Fitting a nanobody to a helical surface of a MarR regulator

How can a binder cover a surface where oily side chains lie among charged ones? Burying hydrocarbon is generally favourable, but taking water away from a charge carries a cost that a partner must repay. That is the problem posed by this target, a MarR family winged helix-turn-helix transcriptional regulator from Alphaproteobacteria.

Target sequence: MNDPSSRDAETASLLRQAVGTLSRRLRQAGKSQGDPQEGPVSLAGLSVLARLHRGGARTPSALAIEEHMQPQSLTRVLAALEEKGFISRSADPADRRQVLVRLTEDGTALLREEARRRDEWLRSALATLSPTERDLLRLAAGLMLDLDARTG

Starting nanobody: QVQLAESGGGLVQAGGSLRLSCAASGRTFSAFLMGWFRQAPGKERDFVAGILVDGDIAYYADSVKGRFTITRDNYKNTLYLQMDSLKPEDTAVYYCKGIFLDDIVDEVLHVWGQGTLVTVSS

Backbone model:
Amino acid sequence: MNDPSSRDAETASLLRQAVGTLSRRLRQAGKSQGDPQEGPVSLAGLSVLARLHRGGARTPSALAIEEHMQPQSLTRVLAALEEKGFISRSADPADRRQVLVRLTEDGTALLREEARRRDEWLRSALATLSPTERDLLRLAAGLMLDLDARTG
Amino acid sequence: QVQLAESGGGLVQAGGSLRLSCAASGRTFSAFLMGWFRQAPGKERDFVAGILVDGDIAYYADSVKGRFTITRDNYKNTLYLQMDSLKPEDTAVYYCKGIFLDDIVDEVLHVWGQGTLVTVSS
């Protein structure tokens, strides 16, 4: 079966399986670095910190909407992050009745360390590949990201 | 944050040439994949050309292959599209697009320019 339609179906199946396999392995790599609960913050906490890094200071209500969290759950996450010094709060200059949550230098450092840990296995795997193989994977990753943007 | 600005559009006769530029400015993210899209009046935005920034691997839509060349200058942080043998069907607003990676949060940033108009007269 060498017609274009059959080849596209095979490619779709291969991509789905490859993405699934890699995703599973990345999750396992995280667990092999220690207890999932050893991190200084919860997964929800890391997501909030990442949001603040990408988009800057936010009100708690905006964060709850963006993270699809109940306000009470977000309140607990923010309290834990603030207690550990990863965020700070300040009045919104544009509306003094609102509070903005901001990422601190310590919060940024945590995000950098977590990203480094998550990628550790993949970096070592990539080191076993030729420059050509790395370029092919780099292009493939870019196309997959672009496909999402094209259809999204 | 990153911003993209296109330039070099204009009016050109069929068979002529034009070179588009796309300058990236703002917050320092590494450009990963960059490309050009175009939108003709009343049509959807179509892919034109892309380039993998670190490896200089370029790829093209079939409709422009052999006529358009995508390149970049890492020192100037600028993407180019050389358009040769232009046809009236190439008339469109041309958009620069970049995919950038944030080293810290493993997040993809899709950035679009505001577009530059290319008109090809018969």

All structures and binding outcomes here are computed predictions, not measurements. Each variant is built on and compared with the reference, the best design so far. Mutated residues belong to the binder, and the residues they touch belong to the target. Numbering runs sequentially along each chain, without an antibody scheme.

What is the expected effect of G55→S/D106→G? G55 in CDR2 has no steady contact, while D106 in CDR3 forms a salt bridge with R118 but lies near D119.

Result: Binding is expected to improve, and this variant becomes the reference. S55 grazes D135, and G106 has no steady partner. Relief of repulsion from target D119 may outweigh the lost bridge, though neither mutation is tested alone.

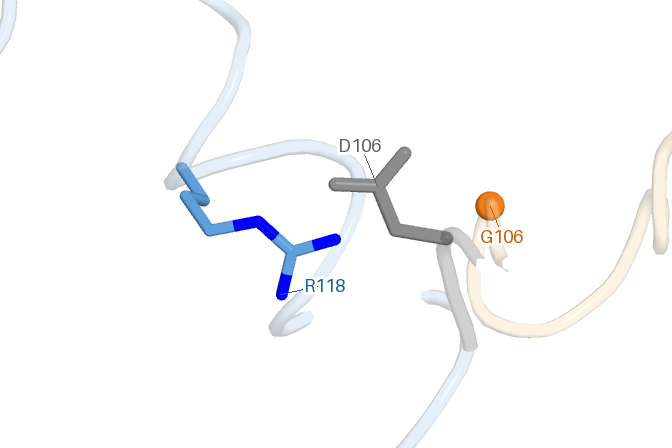
D106→G beside target R118, with the old side chain gray, the new orange and target residues blue. In every panel, a dashed line is a polar contact in that particular model; the text counts only contacts that most of the models share.

How does L52→E affect complex formation? L52 in CDR2 rests against D135, R138 and L139.

Result: Complex formation is predicted to be strongly disfavoured. No reliable pose emerges, but a charge is plausibly a poor replacement for hydrocarbon beside target L139.

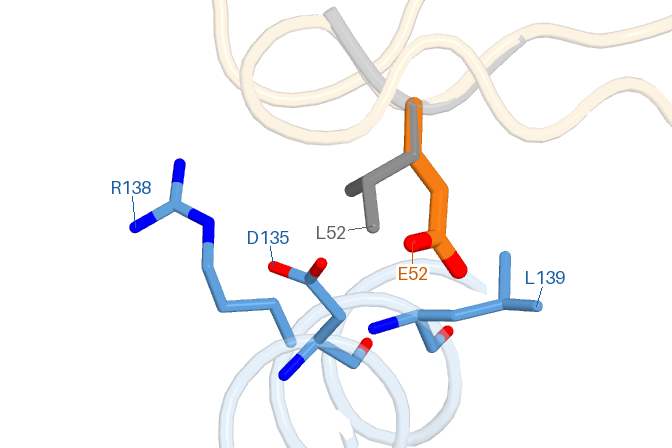
L52→E laid onto the earlier design's pose, with target D135, R138 and L139.

Does L33→Y/I104→D leave binding intact? L33 in CDR1 touches G142, and I104 in CDR3 touches H53, T108 and R112.

Result: No, predicted binding is severely impaired. The binder cannot be placed with confidence, so contacts cannot tell us which mutation is responsible.

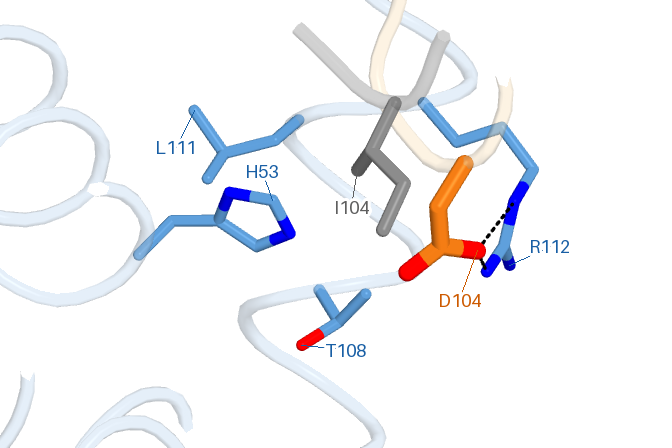
I104→D with target H53, T108, L111 and R112.

What should L101→Y/L109→E do to binding? In CDR3, L101 only brushes R138, and L109 has no steady contact.

Result: It is expected to enhance binding, and both mutations join the reference. Neither new residue holds onto the target. Binder I104 gains contact with L111 and a backbone hydrogen bond with R112, and binder V105 reaches A50, although some packing is lost elsewhere. The benefit may come indirectly, through the loop's shape.

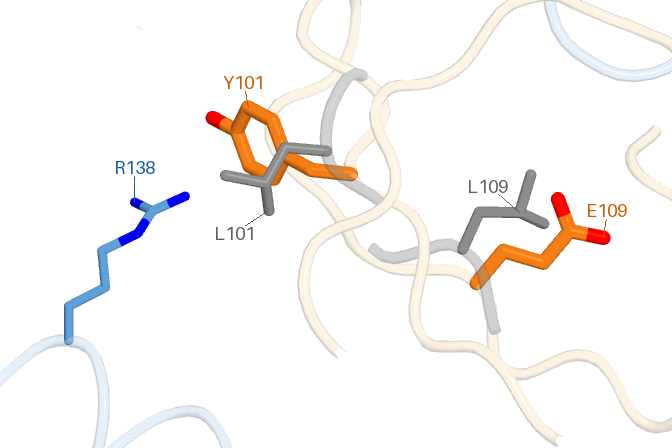
L101→Y/L109→E with target R138.

How does the complex fare with I104→E/H110→Q? I104 lies against H53, T108 and L111 and bonds to the R112 backbone, while H110 in CDR3 touches L145.

Result: Its formation is predicted to be disfavoured. Q110 still meets L145, but E104 loses L111, suggesting that this nonpolar contact matters.

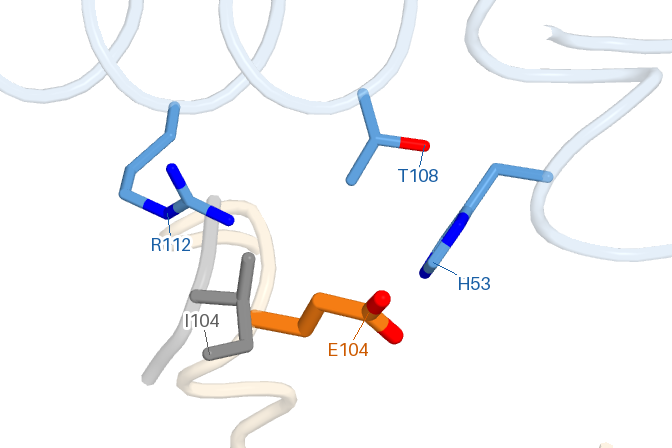
I104→E with target H53, T108 and R112, the old binder laid onto the new pose.

Is binding preserved with L52→E/I104→E? L52 now touches L139, and I104 sits against H53, T108 and L111.

Result: No, modelled binding is much weaker. E52 forms a salt bridge with R138 and E104 with R112, but these apparently cannot repay the lost packing against target L139 and L111.

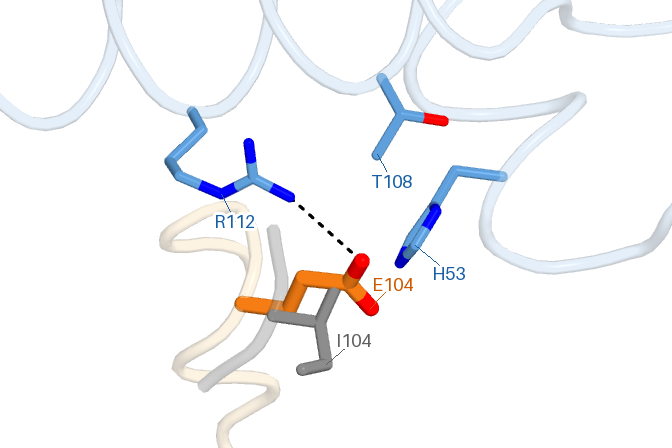
I104→E near target H53, T108 and R112, with the old binder superimposed on the new pose.

What is expected of I104→E alone, which changes the side chain touching H53, T108 and L111?

Result: It is expected to diminish binding. E104 keeps T108 and pairs with R112 but gives up H53 and L111, and binder V105 and G106 lose backbone hydrogen bonds to R118. Isoleucine probably helps seat this whole stretch of loop.

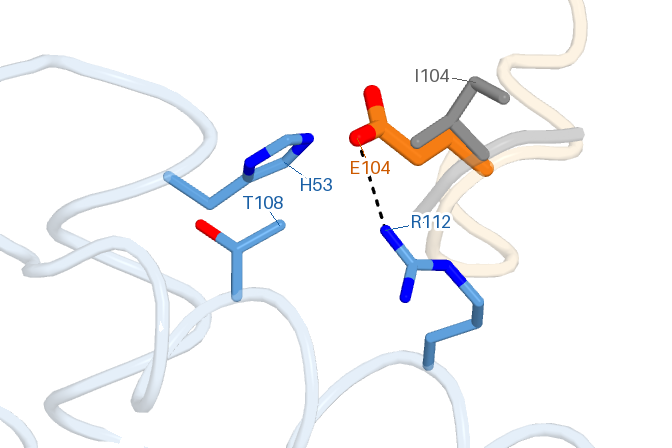
I104→E, the old binder overlaid on the new pose, beside target H53, T108 and R112.

What does L52→E do to complex formation in the present reference, where L52 contacts only L139?

Result: Complex formation is predicted to be strongly disfavoured. E52 bridges to R138 and still touches L139, so the likely cost is partial burial of a carboxylate against a nonpolar side chain.

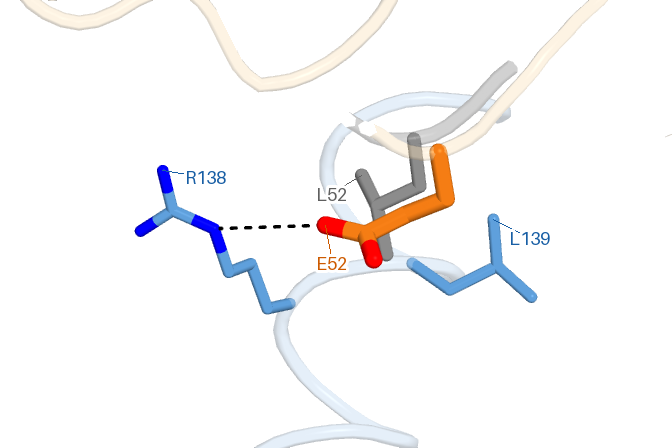
L52→E with target R138 and L139.

Does Y101→L/G106→D, restoring two starting residues, leave binding intact? Y101 has no steady contact, and the G106 backbone now hydrogen bonds to R118.

Result: No, predicted binding falls sharply. L101 has no steady partner, while D106 regains both the R118 salt bridge and its closeness to D119. This fits repulsion between the two acids, though position 101 may contribute.

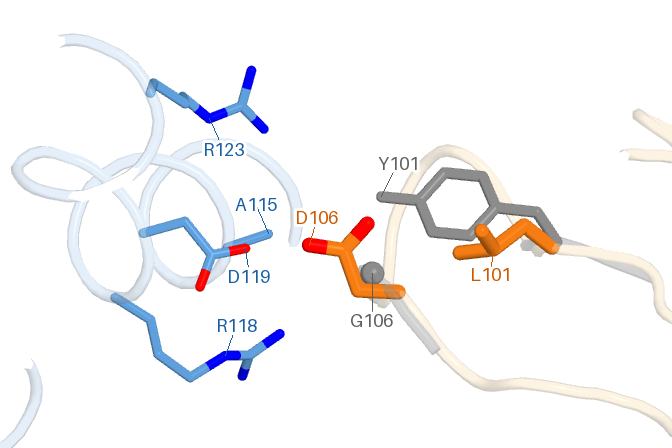
Y101→L/G106→D with target A115, R118, D119 and R123.

What effect should L33→R/I104→E have? L33 touches G142, and I104 meets H53, T108 and L111.

Result: Binding is expected to weaken. R33 hydrogen bonds to the G142 backbone, touches L143 and forms a salt bridge with D146, while E104 loses H53 and L111. The setback resembles that of I104→E alone, so arginine brings no evident rescue.

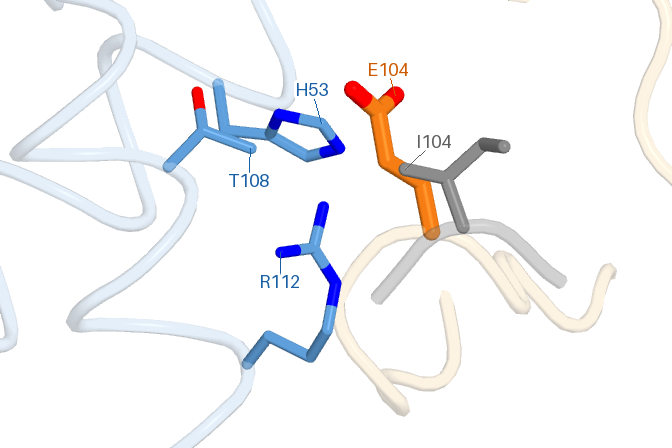
I104→E and target H53, T108 and R112, with the old binder placed on the new pose.

How does complex formation respond to L52→F? The leucine's only partner is L139.

Result: Complex formation is predicted to be favoured, and this variant becomes the reference. F52 spans L139, G142 and L143, and binder I57 also reaches L139. The larger ring probably covers more of this nonpolar patch, where the target's glycine leaves room for a close approach.

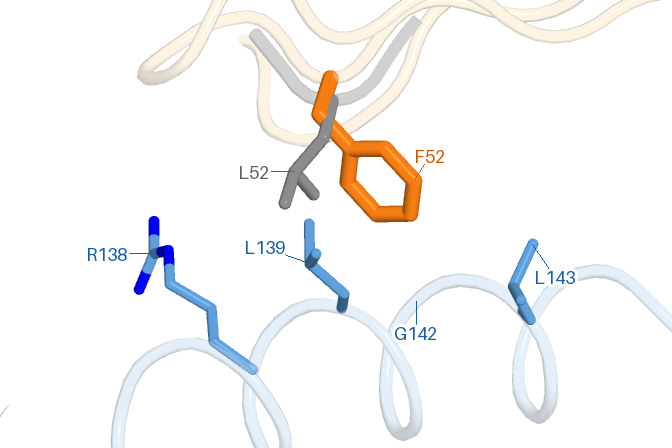
L52→F with target R138, L139, G142 and L143.

Is binding maintained with F32→L/K97→N? F32 in CDR1 lies on R138 and G142, while K97 in CDR3 pairs with D146 and touches A149.

Result: No, computed binding is greatly impaired. L32 keeps only R138, N97 has no steady contact, and the binder shifts. Losing the ring, the salt bridge or both could be responsible.

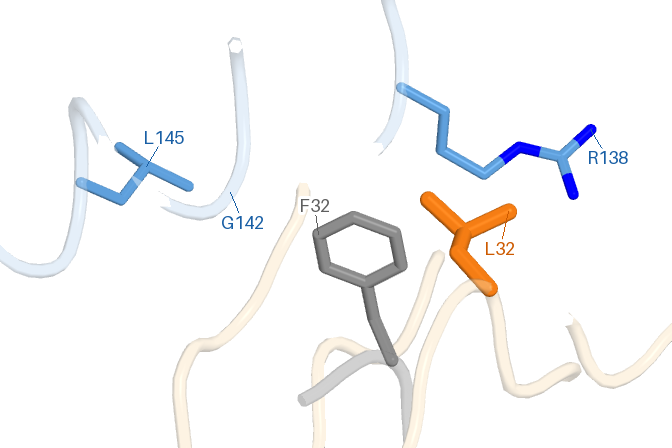
F32→L with target R138, G142 and L145.

What is the expected effect of I104→F/G106→S? I104 nestles among H53, T108, L111 and R112, and the G106 backbone bonds to R118.

Result: Binding is expected to diminish. F104 retains only T108 and R112, and S106 merely skims A115 and R118. The ring may fit poorly or serine may restrict the loop, but the effects are not separated.

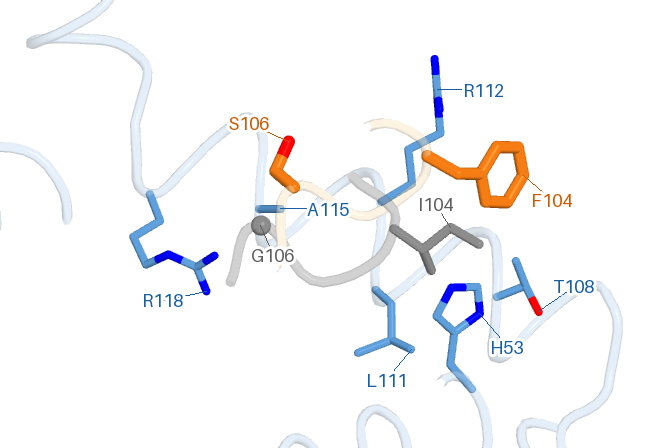
I104→F/G106→S with target H53, T108, L111, R112, A115 and R118.

What happens to complex formation with L33→W/I104→S? L33 contacts G142 and D146, and I104 contacts H53, T108, L111 and R112.

Result: It is predicted to be strongly disfavoured. Without a trustworthy pose, crowding by tryptophan and lost packing from serine remain conjectures.

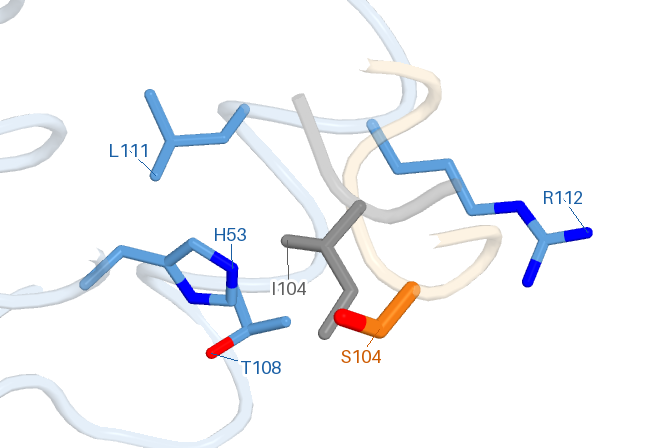
I104→S with target H53, T108, L111 and R112.

Does Y59→E leave binding intact? Y59 in CDR2 leans on L143.

Result: Yes, predicted binding is essentially untouched, and the reference keeps tyrosine. E59 trades the L143 contact for a salt bridge with R150, apparently an even exchange.

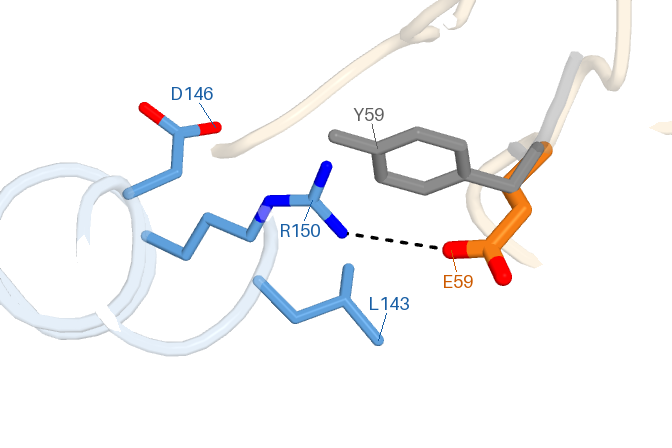
Y59→E with target L143, D146 and R150.

What should L33→E/I57→R do to binding? L33 touches G142 and D146, and I57 in CDR2 touches L139.

Result: It is expected to reduce binding. R57 keeps L139 and E33 keeps G142, but the glutamate lies close to target D146. Repulsion is a plausible cause, though the arginine may share the blame.

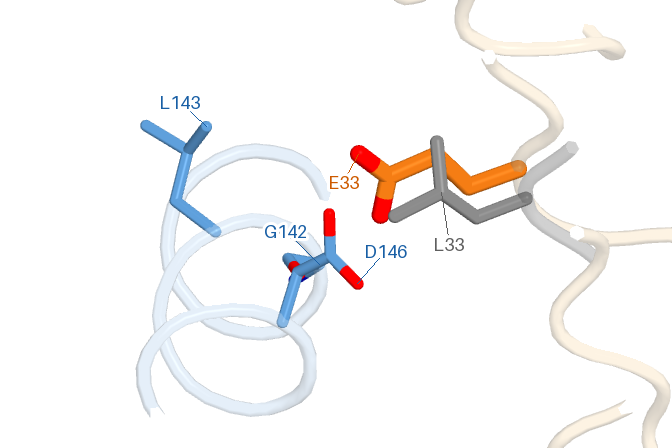
L33→E with target G142, L143 and D146.

How does F29→L/H110→Q affect complex formation? F29 in CDR1 has no steady contact, and H110 rests on L145.

Result: Complex formation is predicted to be about the same, and the reference stands. L29 has no steady partner and Q110 only grazes L145, suggesting that neither original side chain is essential.

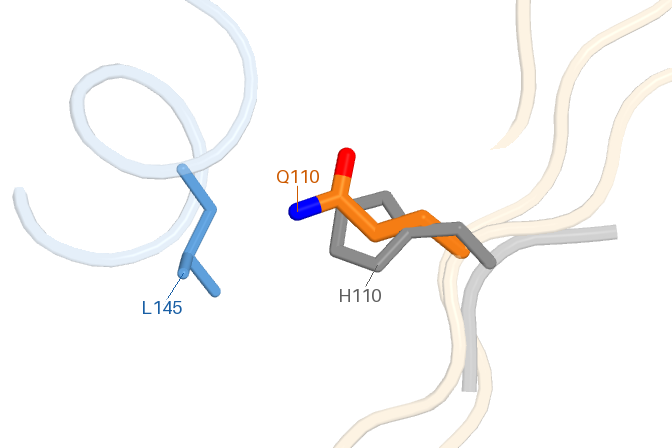
H110→Q with target L145.

The best design overall carries L52→F/G55→S/L101→Y/D106→G/L109→E. It is predicted to bind far better than the start, with a confidently modelled interface.

Final sequence: QVQLAESGGGLVQAGGSLRLSCAASGRTFSAFLMGWFRQAPGKERDFVAGIFVDSDIAYYADSVKGRFTITRDNYKNTLYLQMDSLKPEDTAVYYCKGIFYDDIVGEVEHVWGQGTLVTVSS

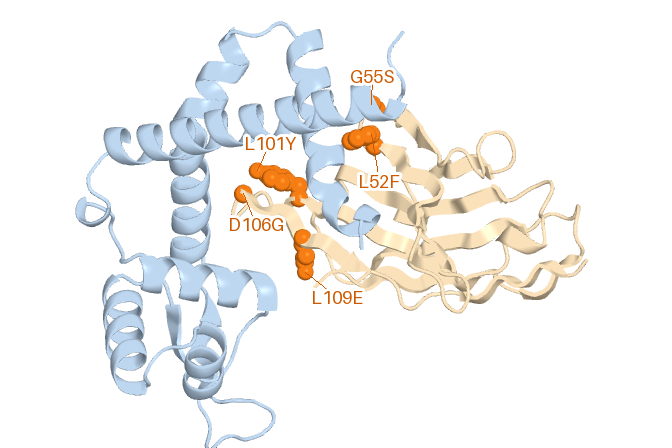
The final complex, with the target pale blue, the binder pale orange and side chains that differ from the start as orange spheres.

What does this target want from a binder? The predictions favour nonpolar packing in two places: phenylalanine at binder position 52 over target L139, G142 and L143, and isoleucine at binder position 104 against target H53, T108, L111 and R112. Around these, the favoured design pairs binder D54, K97 and E107 with target R138, D146 and R54, respectively. On the weaker evidence of combined mutations, the predictions also favour keeping binder F32, L33 and K97, with glycine at 106 and the pair Y101 and E109. Binder position 59 accepts either tyrosine or glutamate.

The clearest thing to avoid is glutamate at binder position 52 or 104, where predicted binding suffers even when a salt bridge forms. Acids at binder positions 33 and 106, close to target D146 and D119, also look unfavourable.